A phenylalanine sits on a helix of the Bll0869 protein from Bradyrhizobium, in a site that mixes methionines and other nonpolar side chains with charged ones. This protein is our target, and the binder is a 67-residue minibinder. The structures here are computed rather than measured, so read every effect on binding as a prediction.

Target sequence: MLRTTLALVVIATIPGRTSYAQQRPLTDAEKKIITSTYGSRLKDPLSAQYRWPNLIKAQADAPDYCFQVNAKNSYGGYVGFQTVLGSVTQRNGTVVGYRYKMGAESSSMMNDTASEFCAIGGYRFQ

Starting binder: MTEFERAIAAVADTPGQYDFLENAGALGKADPASVPVFKKFLNQFRARKGYPPLSDEEIRELVAEIQ

Predicted structure:
Amino acid sequence: MLRTTLALVVIATIPGRTSYAQQRPLTDAEKKIITSTYGSRLKDPLSAQYRWPNLIKAQADAPDYCFQVNAKNSYGGYVGFQTVLGSVTQRNGTVVGYRYKMGAESSSMMNDTASEFCAIGGYRFQ
Amino acid sequence: MTEFERAIAAVADTPGQYDFLENAGALGKADPASVPVFKKFLNQFRARKGYPPLSDEEIRELVAEIQ
Repeated sequence: MLRTTLALVVIATIPGRTSYAQQRPLTDAEKKIITSTYGSRLKDPLSAQYRWPNLIKAQADAPDYCFQVNAKNSYGGYVGFQTVLGSVTQRNGTVVGYRYKMGAESSSMMNDTASEFCAIGGYRFQ
Repeated sequence: MTEFERAIAAVADTPGQYDFLENAGALGKADPASVPVFKKFLNQFRARKGYPPLSDEEIRELVAEIQ
């Protein structure tokens, strides 16, 4: 079923957390904005593999956003998918900026923290 | 310097750890459901330094001071 079958106009007058139910996928241009910023943290950004969940709070100006990255370590081996928590800046409903906060680090404790915050925001990865 | 800033500075060994804890506290400020996650990991950093864990009330007081 295409996502458009759920896109019928629902004017949500209910305040609060119901707005995060209006999630959306990122466009390729928006993904590139995120990777152009995040990639500076990687040894080999061009080989990195990503998983892009839907943006959950799609109506917020600067919502948190979590994705996964599988990047090479110093030995050239892929380390497995790791969760990254950051925020996106939206202008007119389009992602125009990205800010890293935590995750995909050498410390397992700090990575677990990123995963736990991501889960609170509805971003669950396994 | 706020009590929050003092609390994370007391346990952060690097600027990266400071930024991590600052972001974790800010997430707790923005969403009360995130406060237990902030408490858990701040107290893990405190334990590494041999400090007693902060209580729920002390954590709430720190979060309340965040901008």

The binder's second helix sets Phe20, Asn23, Ala24 and Leu27 against the target, and its third adds Ser34, Val37, Lys40, Phe41, Gln44 and Phe45. Both helices touch that target phenylalanine, Phe117. Each mutant is made from the working design, the best so far, and compared with it.

What's Lys40Tyr likely to do to binding? Likely diminish it greatly. The binder's Lys40 forms a salt bridge with the target's Glu116, which a neutral tyrosine cannot keep. That loss may matter in this starting design, but the mutant has no reliable modeled placement to confirm it. Lys40 stays.

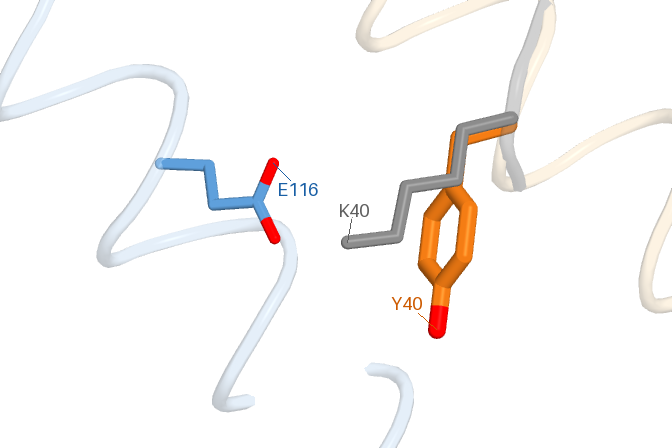
Lys40Tyr laid onto the earlier pose near target Glu116, with the old side chain gray, the new one orange and the target blue. Dashes in these pictures mark polar contacts in a single prediction; the text goes by what most predictions agree on, which may be fewer bonds.

If Phe20Leu and Leu27Phe were made together, would binding suffer? No, it is predicted to hold steady. Leu20 keeps the target's Met102 and Met110 but loses Thr113, while Phe27 reaches beyond target Phe117 to Asp64, Leu85 and Lys101. Added bulk at one position may offset lost bulk at the other. Neither mutation is kept.

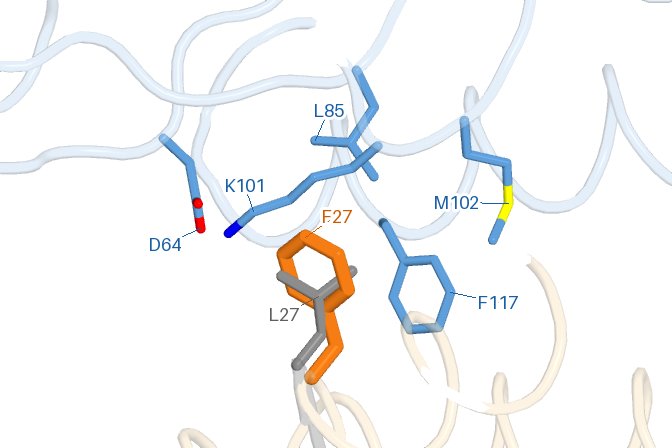
Leu27Phe with target Asp64, Leu85, Lys101, Met102 and Phe117.

In which direction does Asn23Thr shift affinity? Downward; predicted affinity drops sharply. The binder's Asn23 rests against target Lys101 and hydrogen-bonds to its backbone. Threonine is shorter and branched, so it plausibly cannot reach the same partner, though the mutant's own contacts are uncertain. Asn23 remains.

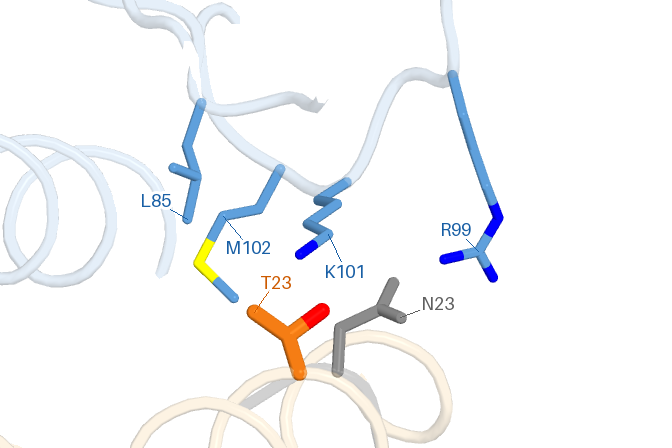
Asn23Thr with target Leu85, Arg99, Lys101 and Met102.

Where does a mutant with Phe20Leu and Leu27Ala stand relative to the working design? Far behind in predicted binding, with no convincing bound arrangement, and it is dropped. Leu20 is tolerated alongside Phe27, so the difference points to the alanine. Its methyl group probably cannot cover target Phe117 as a larger side chain does, at least with binder position 20 also trimmed.

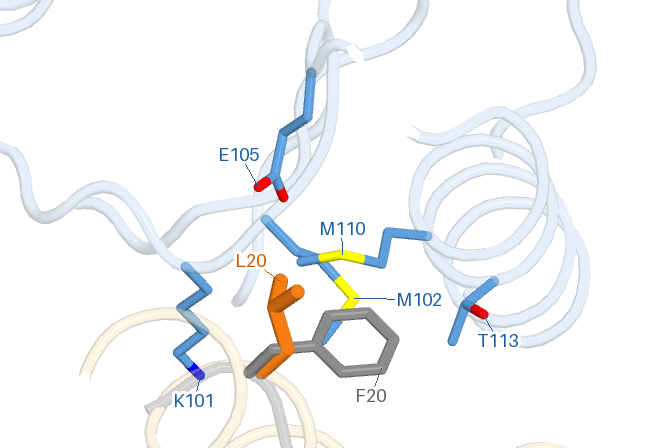
Phe20Leu laid onto the earlier pose, with target Lys101, Met102, Glu105, Met110 and Thr113.

What are Leu27Pro and Phe45His likely to do to binding? Likely weaken it severely. The original residues touch the target's Phe117 and Met109, respectively, and their replacements cannot be placed with confidence. Proline may distort the second helix, and histidine is a more polar neighbor for methionine, but the effects cannot be separated. Both are discarded.

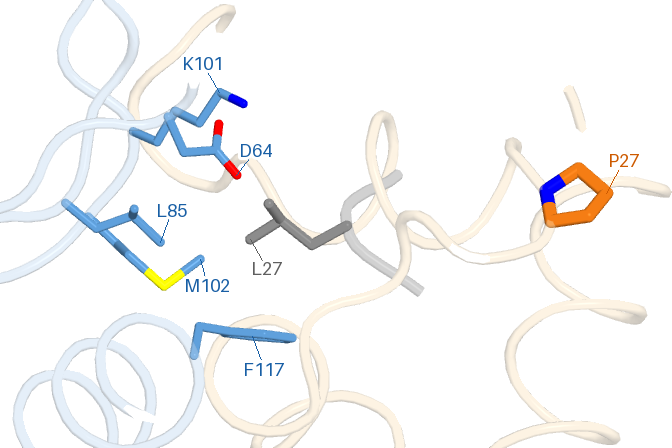
Leu27Pro laid onto the earlier pose, with target Asp64, Leu85, Lys101, Met102 and Phe117.

If Ser34Lys and Ile59Val were made, would binding suffer? No, it is predicted to improve greatly. Ser34 touches only Phe117 on the target, whereas the longer lysine also lies against Ile120 and forms a salt bridge with Asp64. Position 59, in the binder's fourth helix, makes no lasting target contact either way. Lys34 is therefore the likelier cause, although it is not tested alone. Both mutations enter the working design.

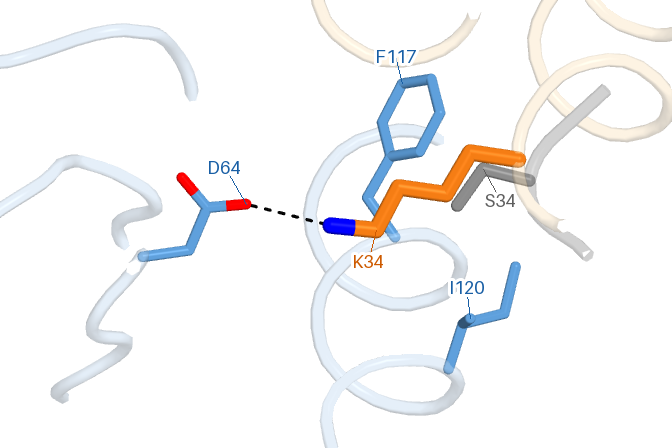
Ser34Lys with target Asp64, Phe117 and Ile120.

Which way does Phe41Leu move affinity? Upward; affinity likely rises. The binder's Phe41 touches target Met109, Asp112, Thr113 and Glu116, and leucine keeps only Thr113. Elsewhere, however, binder Phe20 gains target Glu105, and binder Leu27 gains target Leu85 and Met102. The smaller nonpolar side chain may let the second helix settle closer. Leu41 is carried forward.

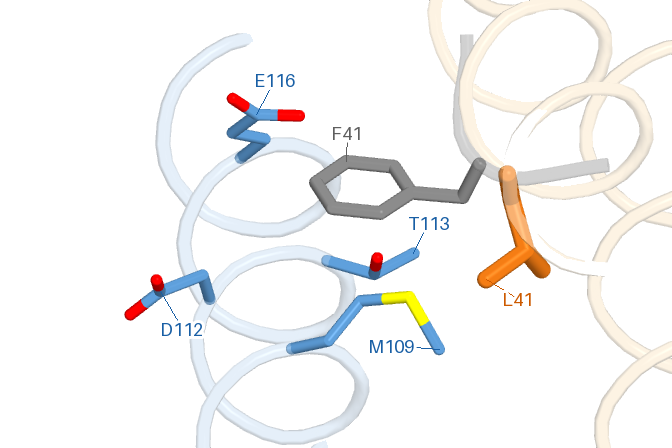
Phe41Leu with target Met109, Asp112, Thr113 and Glu116.

Where does Gln44Tyr stand against this updated working design? About level in predicted binding. Tyrosine leans on the target's Met109 as glutamine does, and binder Leu41 now touches that methionine too. The ring finds no new partner, which may be why it adds little. Gln44 is retained.

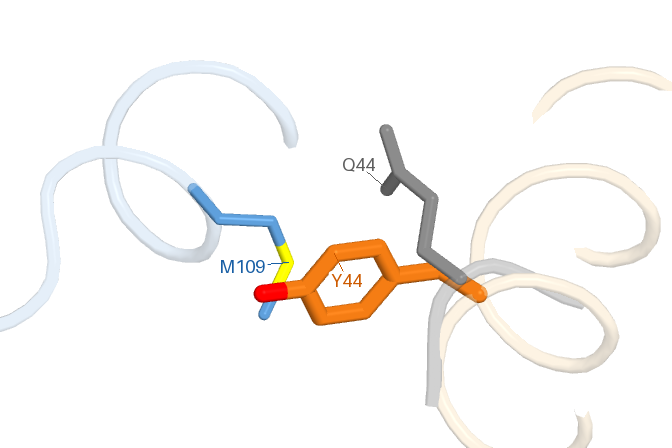
Gln44Tyr with target Met109.

What would you expect Ala24Asp and Leu27Asn to do to binding? They likely diminish it greatly. Both positions give up target Phe117, and the binder shifts. Asp24 instead forms a salt bridge with target Lys57 and a backbone hydrogen bond with Ala62, while Asn27 has no stable partner. Binder Asp19 picks up target Arg99 and Lys101, but binder Phe20 loses Glu105, Met110 and Thr113. The new polar links apparently cannot replace the lost packing, and the pair is rejected.

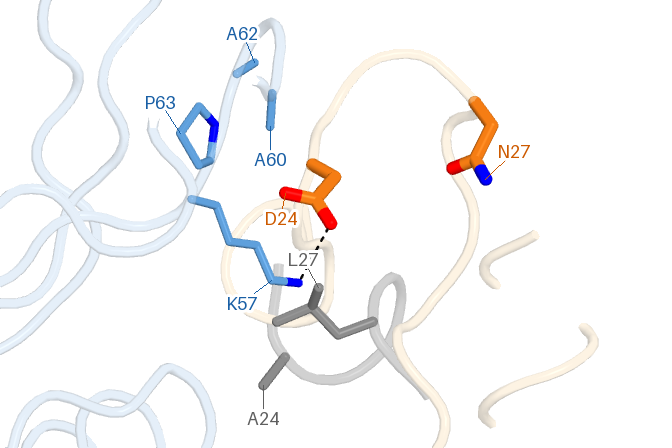
Ala24Asp and Leu27Asn, with the old binder laid onto the new pose near target Lys57, Ala60, Ala62 and Pro63.

Would binding suffer with Asp31His and Lys34Glu? Yes, it is predicted to suffer badly, and no dependable pose emerges. Asp31, in a binder loop, only grazes target Ile120, while Lys34 pairs with target Asp64. Glutamate would put like charges together there, a plausible cause, though the histidine may contribute. Neither is adopted.

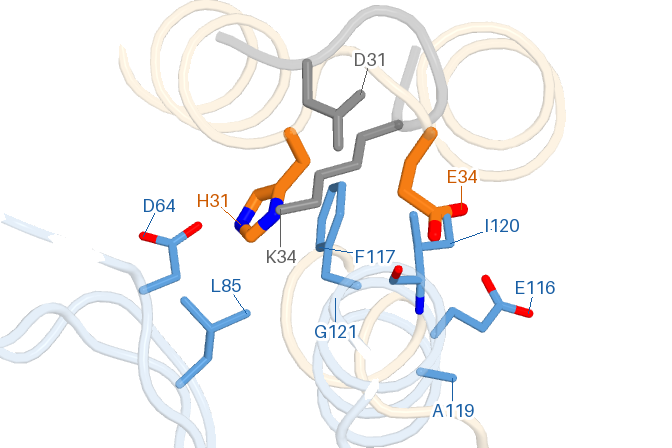
Lys34Glu and Asp31His laid onto the earlier pose, with target residues including Asp64, Phe117 and Ile120.

In which direction does Lys40Tyr shift affinity now that the binder carries Lys34, Leu41 and Val59? Neither; affinity is likely about unchanged. The salt bridge to target Glu116 disappears and tyrosine finds no lasting contact, while binder Leu41 gains target Met109. The same mutation is very costly in the starting design, so the revised interface seems less dependent on this bridge. The working design keeps Lys40.

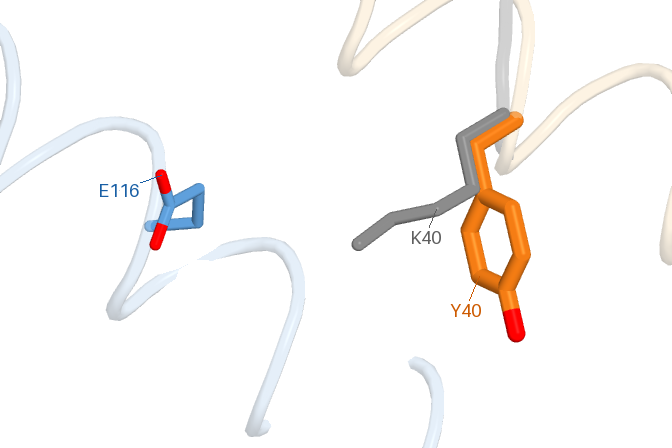
Lys40Tyr with target Glu116.

How does Lys34Tyr compare with the working design? It is roughly level in predicted binding. Tyrosine loses the salt bridge to target Asp64 but still lies against Phe117 and Ile120. This suggests that reaching those nonpolar residues is useful and that a positive charge is not essential. Lys34 stays in place.

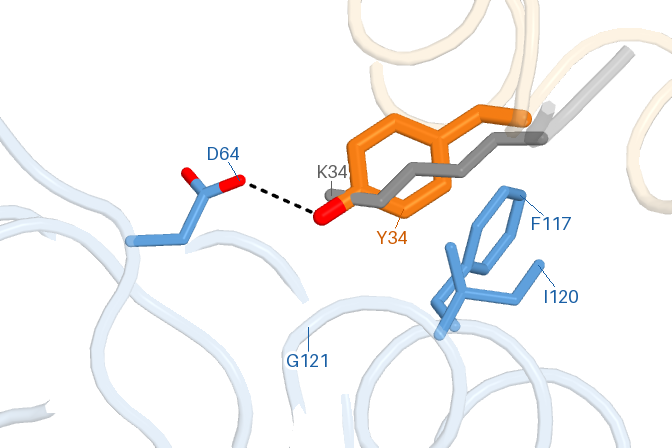
Lys34Tyr with target Asp64, Phe117, Ile120 and Gly121.

What are Phe20Thr and Phe45Ala likely to do to binding? Likely very little. Thr20 loses target Thr113 but keeps Met102, Met110 and Glu105, adding a hydrogen bond to the glutamate. Ala45 only brushes target Met109. The binder's Gln17 and Leu21 now meet target Met110, and its Asn23 hydrogen-bonds to target Arg99, although its Leu27 loses Leu85 and Met102. Neighbors seem to compensate for the missing rings. The working design is unchanged.

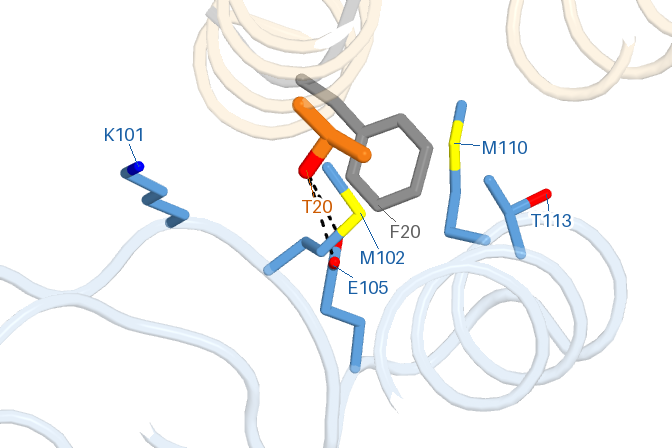
Phe20Thr with target Lys101, Met102, Glu105, Met110 and Thr113.

If Leu41Gln were made, would binding suffer? Yes, it is expected to. Glutamine keeps the contact with target Thr113 and adds a hydrogen bond, but the surrounding contacts rearrange. Despite some gains, binder Phe20, Leu27 and Gln44 lose target Glu105, Met102 and Met109, respectively. The hydrogen bond may not repay the cost of taking an amide out of water. Leu41 remains.

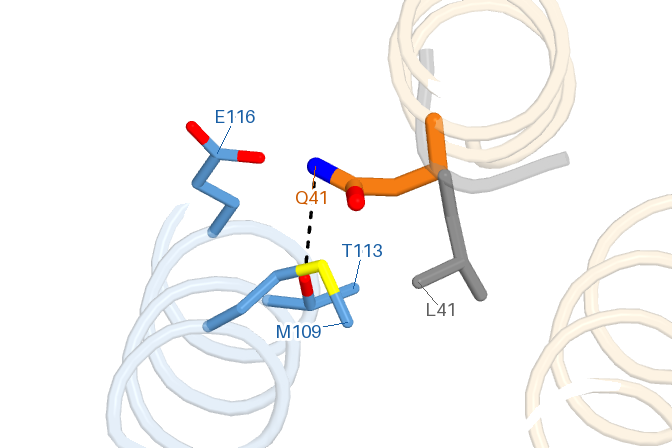
Leu41Gln with target Met109, Thr113 and Glu116.

Which way does Leu27Phe alone shift affinity? Downward; affinity likely drops. The ring retains leucine's contacts with target Leu85, Met102 and Phe117 and adds Lys101, so the contacts do not explain the decline. Phe27 is tolerated in the earlier mutant with Leu20, which hints that its fit depends on the rest of the binder. Leu27 is kept.

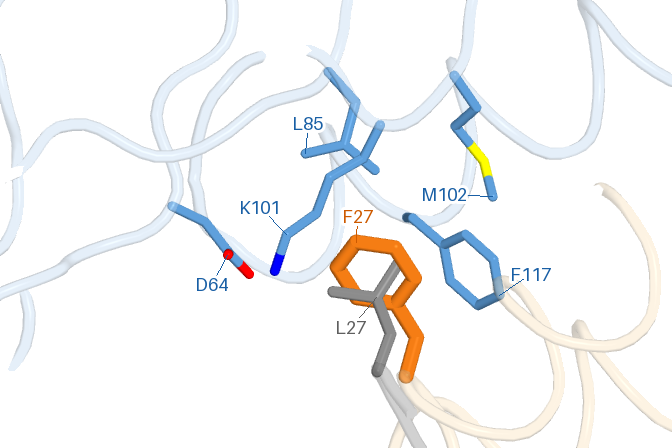
Leu27Phe with target Asp64, Leu85, Lys101, Met102 and Phe117.

Where do Val37Glu and Phe38Ile leave the binder relative to the working design? Far behind in predicted binding, without a trustworthy placement. Val37 sits against target Glu116 and Phe117, so glutamate there would face a like charge and a nonpolar ring. Phe38 scarcely meets target Phe117 but might support the binder's own fold. Either mutation could be responsible, and both are set aside.

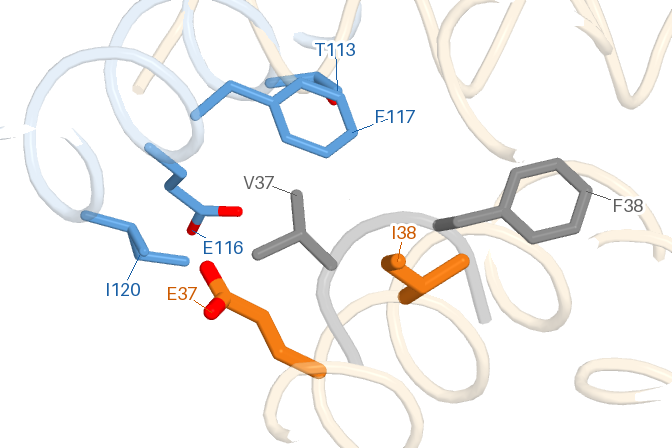
Val37Glu and Phe38Ile laid onto the earlier pose, with target Thr113, Glu116, Phe117 and Ile120.

What are Phe20Val and Phe45Ile likely to do to binding? Likely next to nothing. Val20 holds target Met102 and Met110 while releasing Glu105 and Thr113, and Ile45 still touches target Met109. As in the Thr20 mutant, binder Gln17 gains target Met110 and binder Asn23 bonds to target Arg99, while binder Leu27 loses Leu85 and Met102. The flexible methionines may accommodate partners of several sizes. Neither mutation is carried forward.

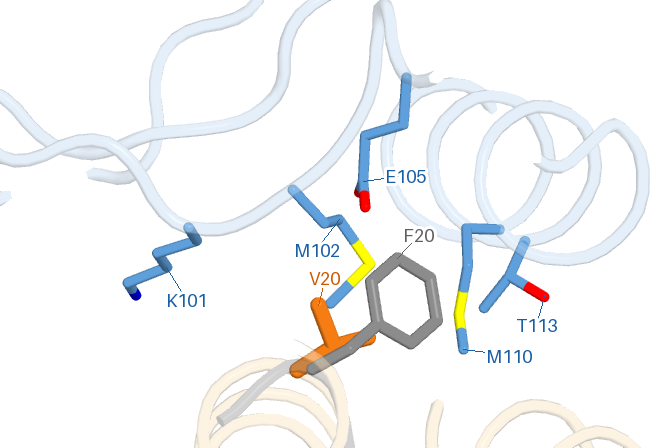
Phe20Val with target Lys101, Met102, Glu105, Met110 and Thr113.

The best design overall carries Ser34Lys, Phe41Leu and Ile59Val. It is predicted to bind far better than the starting binder, and its interface is modeled with confidence.

Final binder: MTEFERAIAAVADTPGQYDFLENAGALGKADPAKVPVFKKLLNQFRARKGYPPLSDEEVRELVAEIQ

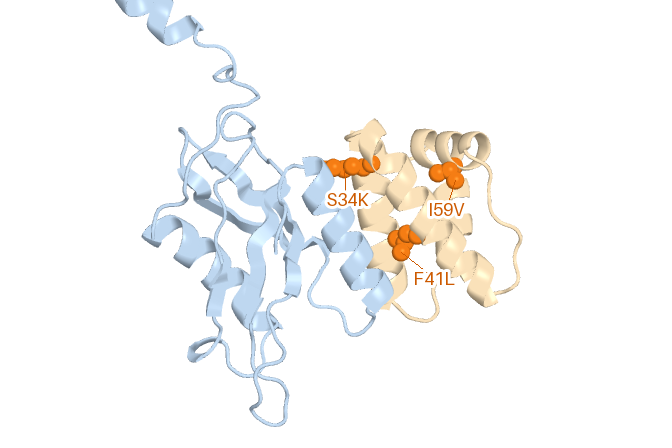
The whole final complex, with the target pale blue, the binder pale orange and the side chains that differ from the start as orange spheres.

For this target, the predictions favor a binder that surrounds Phe117 with nonpolar surface, supplied here by the binder's Ala24, Leu27 and Val37. At binder position 34 they favor a side chain long enough to reach target Ile120 as well. Lysine also pairs with target Asp64, but tyrosine does about as well. Binder position 23 does better with asparagine, bonded to the backbone of target Lys101, than with threonine, and position 41 does better with leucine against target Thr113 than with phenylalanine or glutamine.

There is more freedom facing the target's methionines, where binder positions 20 and 45 accept smaller residues in the combinations tried and position 44 accepts tyrosine. The salt bridge from binder Lys40 to target Glu116 appears dispensable only in the improved design. The predictions argue against shrinking binder Leu27, making it polar, replacing it with proline or enlarging it on its own. They also disfavor acidic residues at binder positions 24, 34 and 37, around the target's phenylalanine, although that evidence comes from paired mutations.